# Substitutions in a minibinder against a Rhizobium DUF4440 protein

The target was a DUF4440 domain-containing protein from Rhizobium.

Target sequence: MNRQTAETIIALEQCLHQPAIRTAQDRVTHLLAEDFIEFGSSGRIFDRQTTVAALAAETPSVPDERLETLDYVVKELAGEVVLITYRARRTGSWTGSIRETLRSSIWAFRDGRWQMIFHQGTIVPSA

Starting binder sequence: GEEALDELIEFLDSDEEFDSDKLVKLFKEVYDLLKKGKKFDKRKAKALLDRIKKNYDRVIKYFDDYPYINILEDIRQEIEKQ

Predicted structure:
């Protein structure tokens, strides 16, 4: 897998963390595959329809909580199927503490564009 | 309106384990009302923020899912803006 593809996948993953993109239904629908599934860190399961609807309900106001994404690894699983893993770090305004989750997504090139087909979050325990 | 806020506060006070579906539903109801411009009683709104802070470790894990990652911070900002 070439470096440009890896950079593209990282940028697409980062788009779904941006408030302006999260609240744009057409942008989110374009980034998620019709068969998209998330296994949420809470143990709940989400699909594209549920995700688009929930994100559209957000107010694209000022995000005070810092979300950093780091430690990106991009691995080609097959032709036009890519695994991305990373760490998401949040500094919450409620307590000032840092919270981390490990994230994984699978992107597939379909219909002339990269689409996320799977996302999973895993809570990193504090301490 | 105020019933959703009352129910959420009572739910946060009630026991050590949450029904996660009901917890998320109540938070989303309060969030939706705030986004539509609902102005809650200021004492109750402050009480909600205090309960979230008191119960943070028990609550926050249900809001790391992609669709809900911003709900708690948005609620805080909307209430403090009033």

All structures and binding effects here were computed rather than measured, and experiments might disagree.

## Y66M+E78Q

In the Y66M+E78Q mutant, predicted recognition of the target was better than in the starting design. Binder loop residue Y66 had hydrogen-bonded to target E13 and H17. Methionine gave up those bonds, nestled against target L16 and F36, and kept the backbone bonds to R22 and E38. In binder helix 4, E78 had lacked a steady partner, and Q78 only grazed target T59. A flexible, nonpolar side chain may have suited position 66, although neither substitution was tested alone. This mutant became the parent, the design on which further substitutions were made.

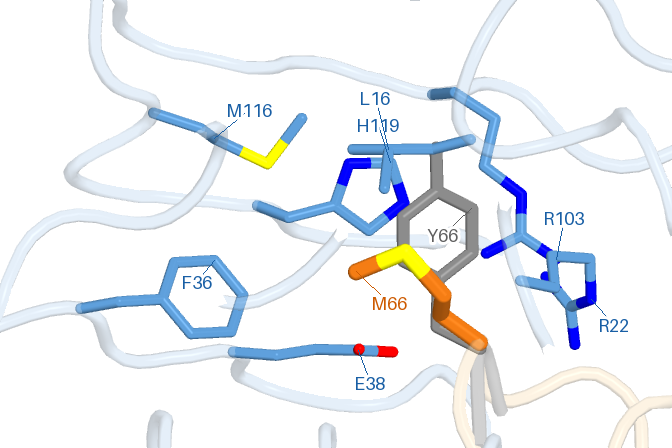
Y66M, with the old side chain in gray, the new one in orange, and target residues including L16, R22, F36 and E38 in blue. The close-ups each come from a single predicted structure, whose polar contacts are dashed; the text counts only contacts that most of the models share.

## D74N

When it came to D74N, predicted binding improved. Both aspartate and asparagine at this helix 4 position hydrogen-bonded to the backbone of target T59, but asparagine also rested against that residue, and binder Y31 gained a bond to the same backbone. With target E58 nearby, the benefit plausibly came from shedding a negative charge while retaining a polar group. D74N was carried forward.

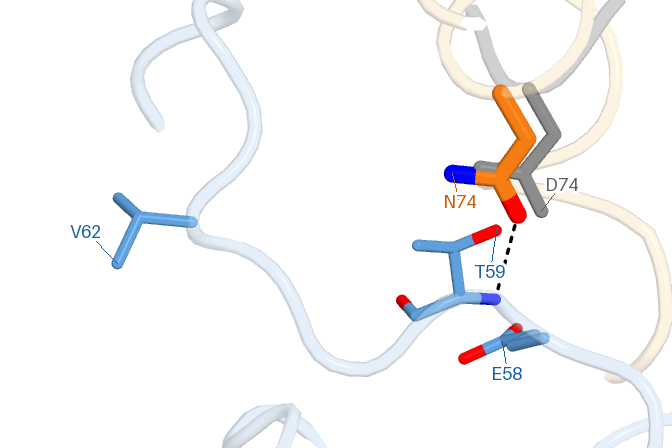
D74N beside target E58, T59 and V62.

## Y56F+K61L+Q77Y

Carrying Y56F+K61L+Q77Y, the binder was predicted to bind much like the parent. In helix 3, F56 stayed against target W94 and T95 but lost the tyrosine's hydrogen bond to R99, while position 61 remained at the fringe of the interface. In helix 4, Y77 exchanged the glutamine's bond to target S61 for contact with T59. These changes may have been minor or may have offset one another, and the parent was retained.

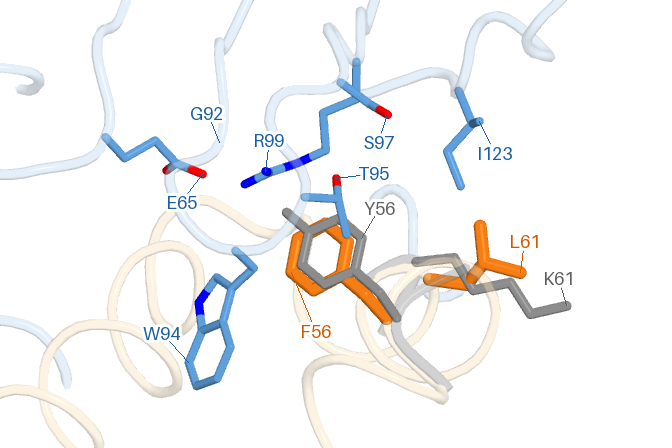
Y56F and K61L with target W94, T95, R99 and I123.

## K35V+Y62H+P67V

In the K35V+Y62H+P67V mutant, modelled recognition was poorer. Binder K35, in helix 2, had donated a hydrogen bond to the backbone of target A57, which a valine side chain could not do. H62, like the tyrosine, only brushed target S42, and V67 kept the loop proline's contacts with target F46 and T51. Either the missing bond or a less constrained loop could have been responsible. None of the substitutions was kept.

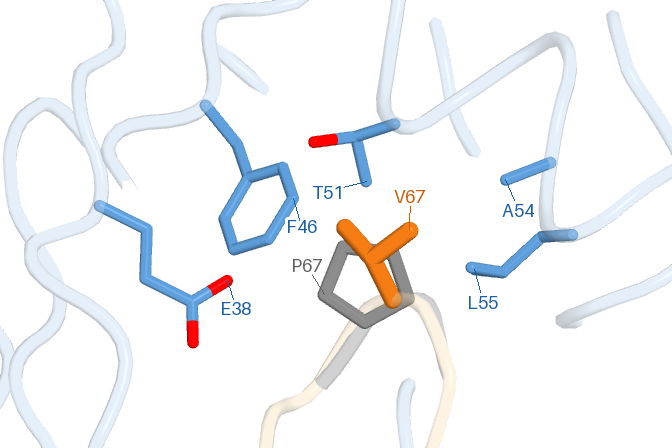
P67V near target F46, T51 and A54.

## Y56F+E73N

With Y56F+E73N, computed binding stayed about where it was. In binder helix 4, E73 had hydrogen-bonded to target S93 but lay close to the target's acidic D64 and E65. Asparagine removed that like-charge pairing and bonded to target E65 and W94 instead, while F56 again lost the bond to target R99. The apparent electrostatic relief brought no net gain, so the parent stood.

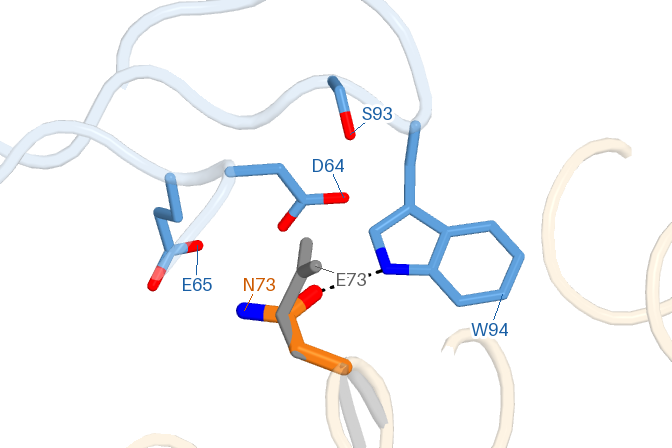
E73N among target D64, E65, S93 and W94.

## D64E+I69K+L72W

Carrying D64E+I69K+L72W, the binder was expected to bind far worse than the parent. Lengthening binder loop residue D64 moved its salt bridging from target R99 to R90 and R103. In helix 4, I69 had lain against target R90, whereas lysine made a backbone bond and brought a positive charge near that arginine. W72 still met target W94, but binder L49 lost contact with W94, and binder M66 with target L16. Charge and crowding could both have contributed, and the set was dropped.

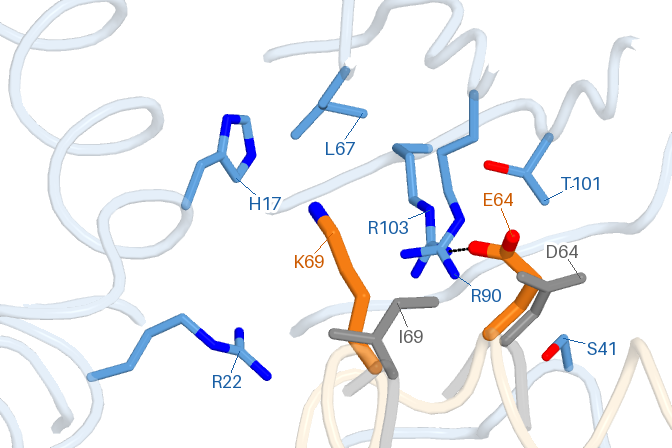
D64E and I69K with target R90, T101 and R103.

## Y56V+P67V

In the Y56V+P67V mutant, predicted recognition was far poorer, and no reliable bound arrangement emerged. In the parent, Y56 had touched target W94 and T95 and bonded to R99, while P67 had rested on target F46 and T51. Valine offered less reach than tyrosine and less backbone restraint than proline, but without new contacts to inspect, either explanation remained conjecture. The parent was unchanged.

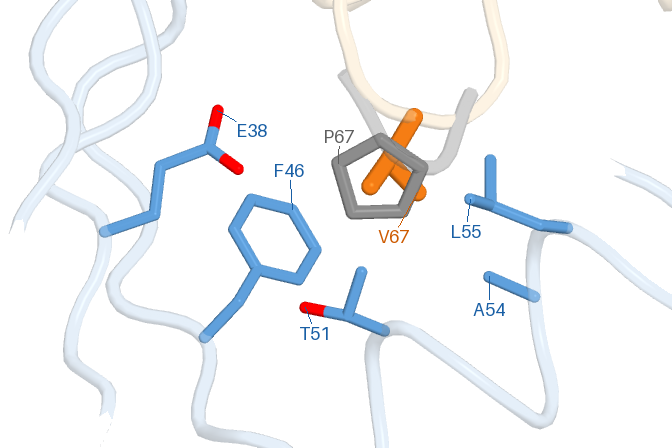
P67V with target E38, F46, T51 and L55.

## R76M

As for R76M, predicted binding became far weaker. From binder helix 4, R76 had formed a salt bridge with target D64, hydrogen-bonded to S93 and lain against W94. Methionine preserved only the W94 contact, and binder L49 and I52 lost their hold on that tryptophan. This single substitution, which was not kept, suggested that the arginine's charged tip both supplied polar bonds and helped seat W94 against helix 3.

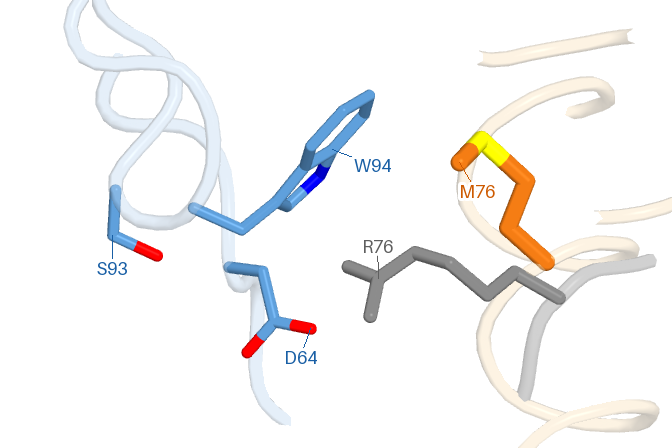
R76M beside target D64, S93 and W94.

## P67F

Carrying P67F, the binder was modelled as binding far worse than the parent. Phenylalanine left the proline's place on target F46 and T51 and met L55 instead. Nearby, binder D64 lost contact with target T101 and binder M66 with target F36, while binder Y31 lost its bond to target T59. The large ring probably could not be accommodated without displacing the loop, and proline was retained.

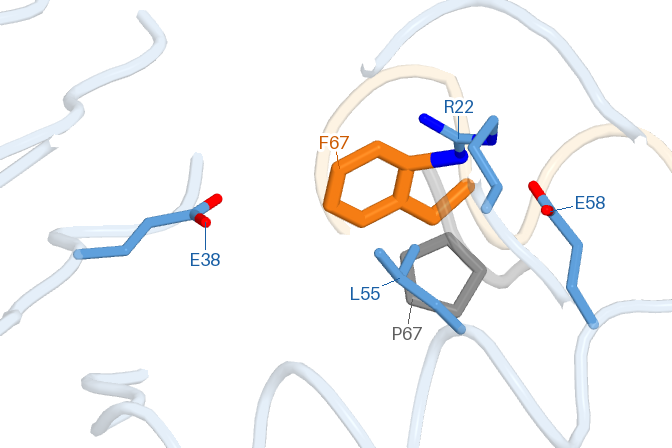
P67F near target R22, E38, L55 and E58, with the old binder superposed on the new pose.

## L49Y+M66W+E73N

In the L49Y+M66W+E73N mutant, computed recognition was poorer. Y49, in helix 3, touched target W94 as leucine had. W66 kept its backbone bonds and contact with target L16, but traded F36 for T51 and H119. N73 bonded only to target S93, and binder L72 came away from target W94. The larger aromatic residues may have disturbed the fit, though their effects could not be separated. The mutant was set aside.

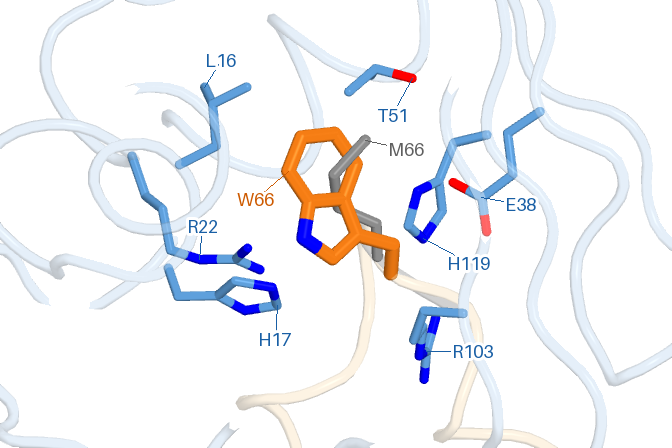
M66W among target L16, R22, E38, T51 and H119.

## Y56I+L72Y

With Y56I+L72Y, predicted binding weakened. Unlike the tyrosine, I56 reached neither target W94 nor R99, touching T95 and S97. Y72 kept the leucine's contact with target W94 and added hydrogen bonds to E65 and R99, while binder E73 lost its bond to target S93. The new bonds perhaps failed to repay the loss of a ring at 56 or the added bulk at 72. Neither substitution was adopted.

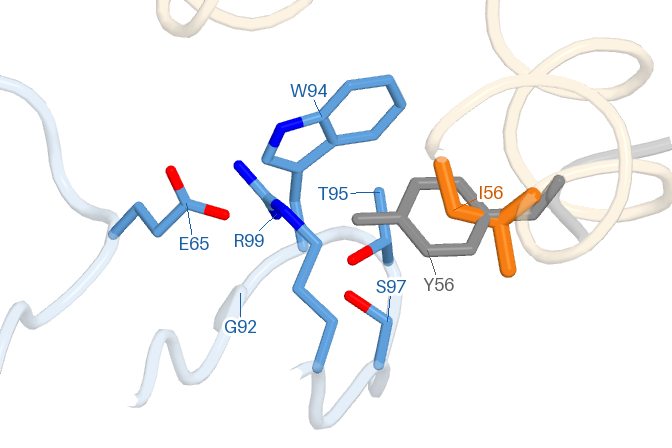
Y56I near target W94, T95, S97 and R99.

## Y56F

Carrying Y56F alone, the binder was expected to bind like the parent, which stayed in place. Phenylalanine remained on target W94 and T95 and leaned against R99 instead of hydrogen-bonding to it. The hydroxyl therefore appeared dispensable. The poorer valine and isoleucine mutants hinted that the ring mattered more, although each had carried another substitution.

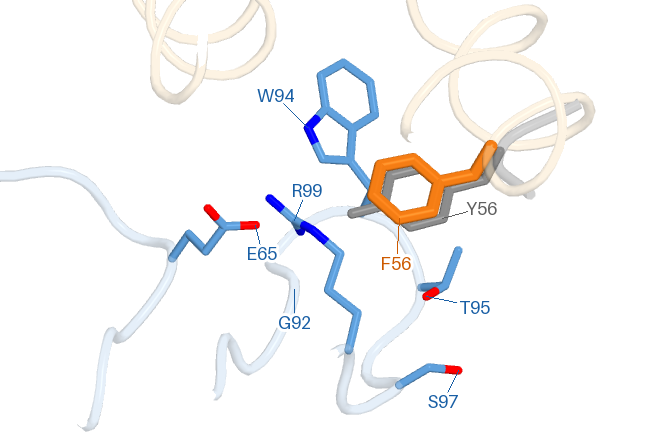
Y56F with target W94, T95 and R99.

## Y56F+E73N+Q77Y

In the Y56F+E73N+Q77Y mutant, predicted recognition was better. F56 lay against target W94, T95 and R99, and N73 replaced the like-charge pairing with hydrogen bonds to target E65 and W94. Y77 gave up the glutamine's bond to target S61 and spread over T59 and V62.

Because Y56F+E73N had been neutral, Q77Y made the difference in this background. Yet it had brought no gain alongside Y56F and K61L, so the added aromatic surface may have paid off only once the nearby repulsion was removed. This mutant became the parent.

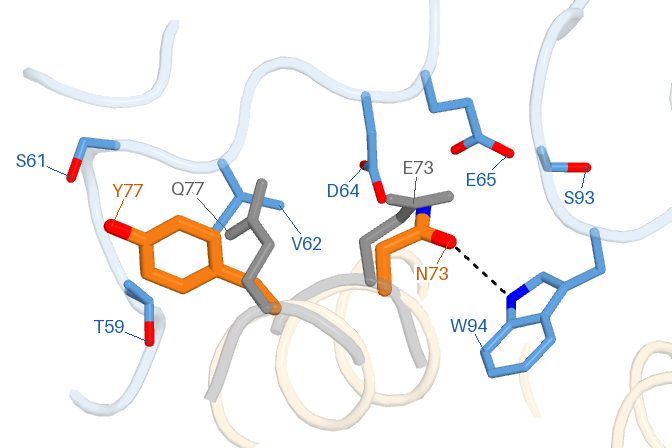
E73N and Q77Y with target T59, V62, D64, E65 and W94.

## F11I+V24L

When it came to F11I+V24L, modelled binding strengthened. V24, in helix 2, had no steady target contact in the parent, but the longer leucine reached target R44. Binder S20 and the backbone of binder Y62 gained hydrogen bonds to that arginine, while binder D21 lost its salt bridge to it. Position 11, in helix 1, had no lasting target contact in either form. The contacts pointed to a better seat for R44, though an indirect effect of F11I could not be excluded. Both substitutions were carried forward.

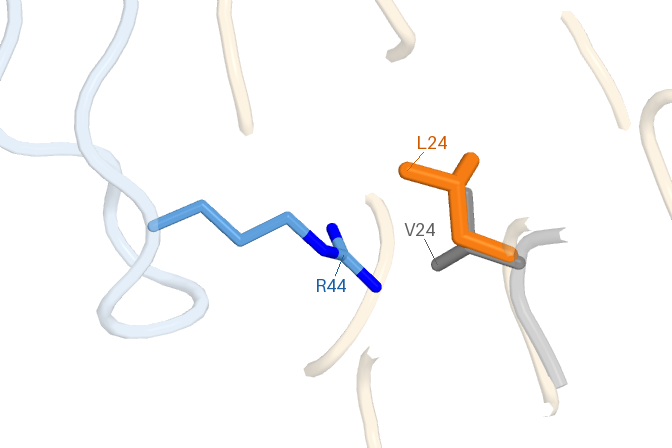
V24L beside target R44.

## F56Y+M66K

Carrying F56Y+M66K, the binder was predicted to bind far worse than the parent. K66 abandoned the methionine's site at target L16, F36 and H119, along with the backbone bonds to R22 and E38. It instead formed a salt bridge with E38 and lay along target F46, T51, A54 and L55. Y56 touched only target W94, and binder S20 and L24 lost target R44. Since tyrosine and phenylalanine had earlier been interchangeable at 56, placing a charge in a largely nonpolar site was the likelier cause. The parent was kept.

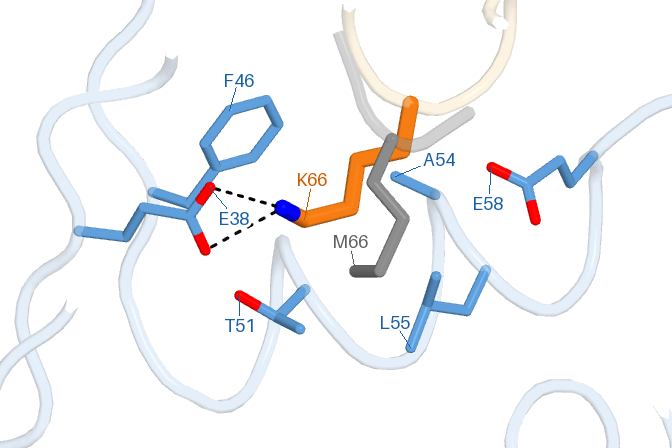
M66K near target E38, F46, T51 and L55, with the old binder superposed on the new pose.

## Y62K+D65Y

In the Y62K+D65Y mutant, computed recognition was far poorer, and the complex could not be modelled with confidence. Despite lying near target E38, binder loop residue D65 had fitted against target G40 and F46, hydrogen-bonded to S41 and S42, and formed a salt bridge with R44. Tyrosine was probably too large for that niche and lacked the charge. K62 may also have repelled target R44, to which the Y62 backbone had bonded. Both substitutions were discarded.

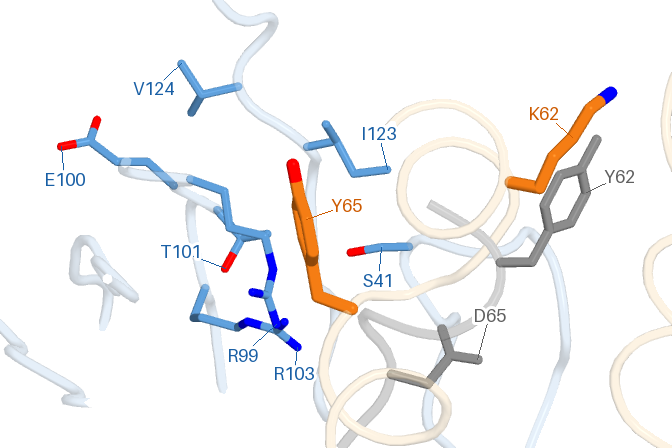
D65Y and Y62K near target S41, R99, R103 and I123, with the mutant superposed on the parent's pose.

## L72E

With L72E, predicted binding fell sharply, leaving no trustworthy placement of the binder. L72 had been part of the nonpolar cluster around target W94. A carboxylate there would presumably be costly to bury and would add negative charge near the target's acidic loop, although no new contacts were available to confirm this. Leucine was retained.

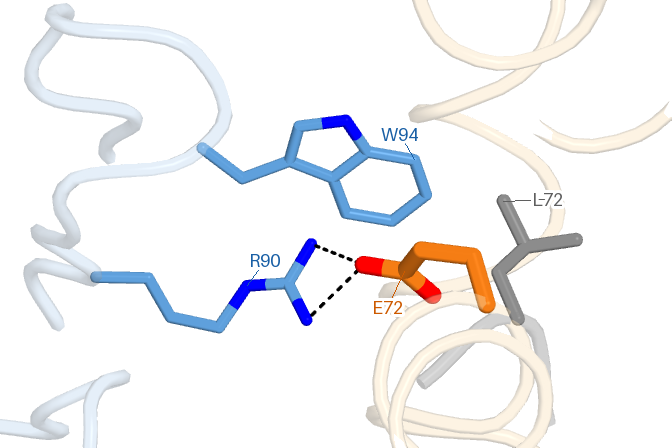
L72E beside target R90 and W94.

## K61Y+R76K

Carrying K61Y+R76K, the binder was expected to bind far worse than the parent. Position 61 still only skimmed the target. K76 touched target S93 and W94 but, despite its charge, reproduced neither the arginine's salt bridge to target D64 nor its hydrogen bonds to S93. Binder S20 and L24 also lost target R44. Together with R76M, this suggested a need for arginine's reach and bonding geometry, although K61Y may have contributed. The parent stood.

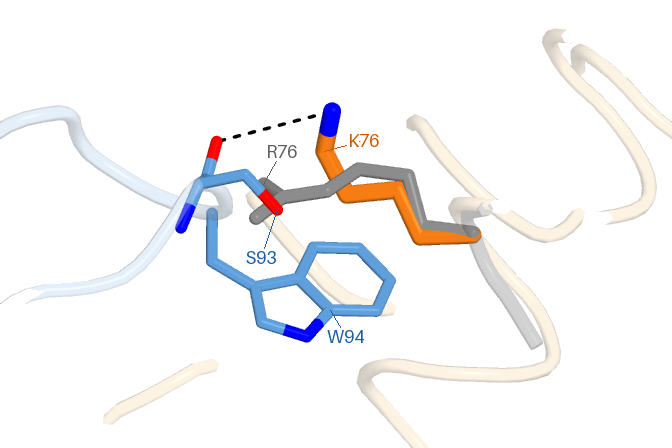
R76K near target S93 and W94, with the old binder superposed on the new pose.

## R76E

In the R76E mutant, predicted recognition was far poorer. Glutamate kept contact with target W94 but lost the bonds to target D64 and S93, and binder N73 also lost its bond to S93. Repulsion from target D64 may have added to the cost, but the loss of arginine's polar network was the feature shared with the methionine and lysine mutants. R76E was not kept.

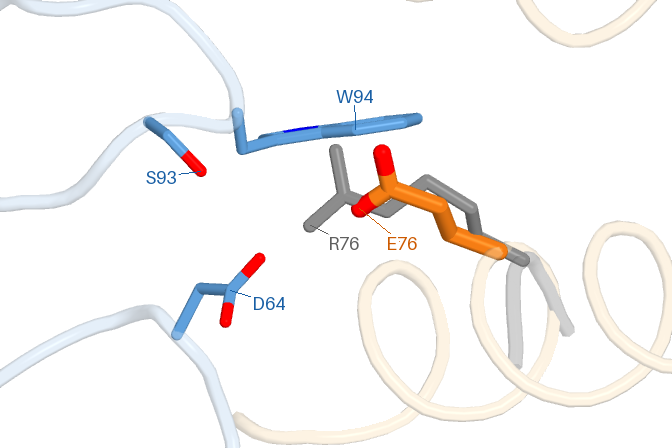
R76E with target D64, S93 and W94.

## The design carrying F11I+V24L+Y56F+M66 and its helix 4 substitutions

The best design overall carried F11I+V24L+Y56F+Y66M+E73N+D74N+Q77Y+E78Q. It was predicted to bind far better than the starting design, through a confidently modelled interface.

Final binder sequence: GEEALDELIEILDSDEEFDSDKLLKLFKEVYDLLKKGKKFDKRKAKALLDRIKKNFDRVIKYFDDMPYINILNNIRYQIEKQ

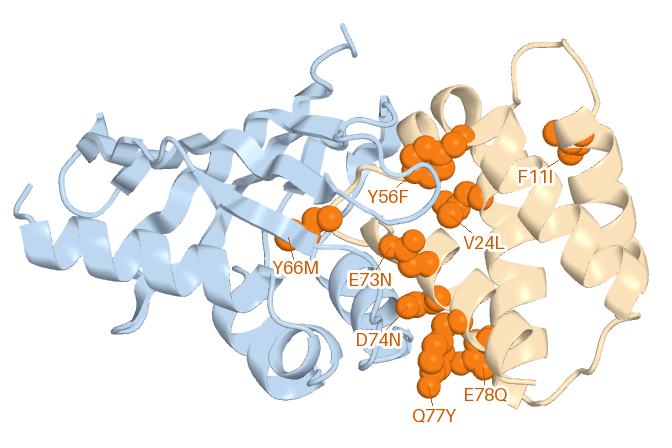
The whole final complex, with the target in pale blue, the binder in pale orange, and side chains that differ from the start as orange spheres.

## What the target wanted from a binder

The predictions favored a closely fitted binder loop. Binder D64 paired with target R99, and binder D65 with target S41, S42 and R44. A flexible, nonpolar methionine at 66 suited target L16, F36 and H119, and a compact proline at 67 suited F46 and T51. Mutants that added bulk or positive charge to this loop, or replaced its proline, fared worse, though most carried other substitutions too.

Around target W94, the predictions favored aliphatic residues at binder positions 49, 52 and 72, an aromatic ring at 56, and especially arginine at 76. The clearest things to avoid there were an acid at 72 and any of the tested replacements for R76.

Along the target's acidic stretch from E58 to E65, neutral amides were favored at binder position 74 and, in combination with tyrosine at 77, at position 73. Leucine at 24, introduced with F11I, extended the interface over target R44. Throughout, a new hydrogen bond or salt bridge was no guarantee of stronger predicted binding when the established contacts were disturbed.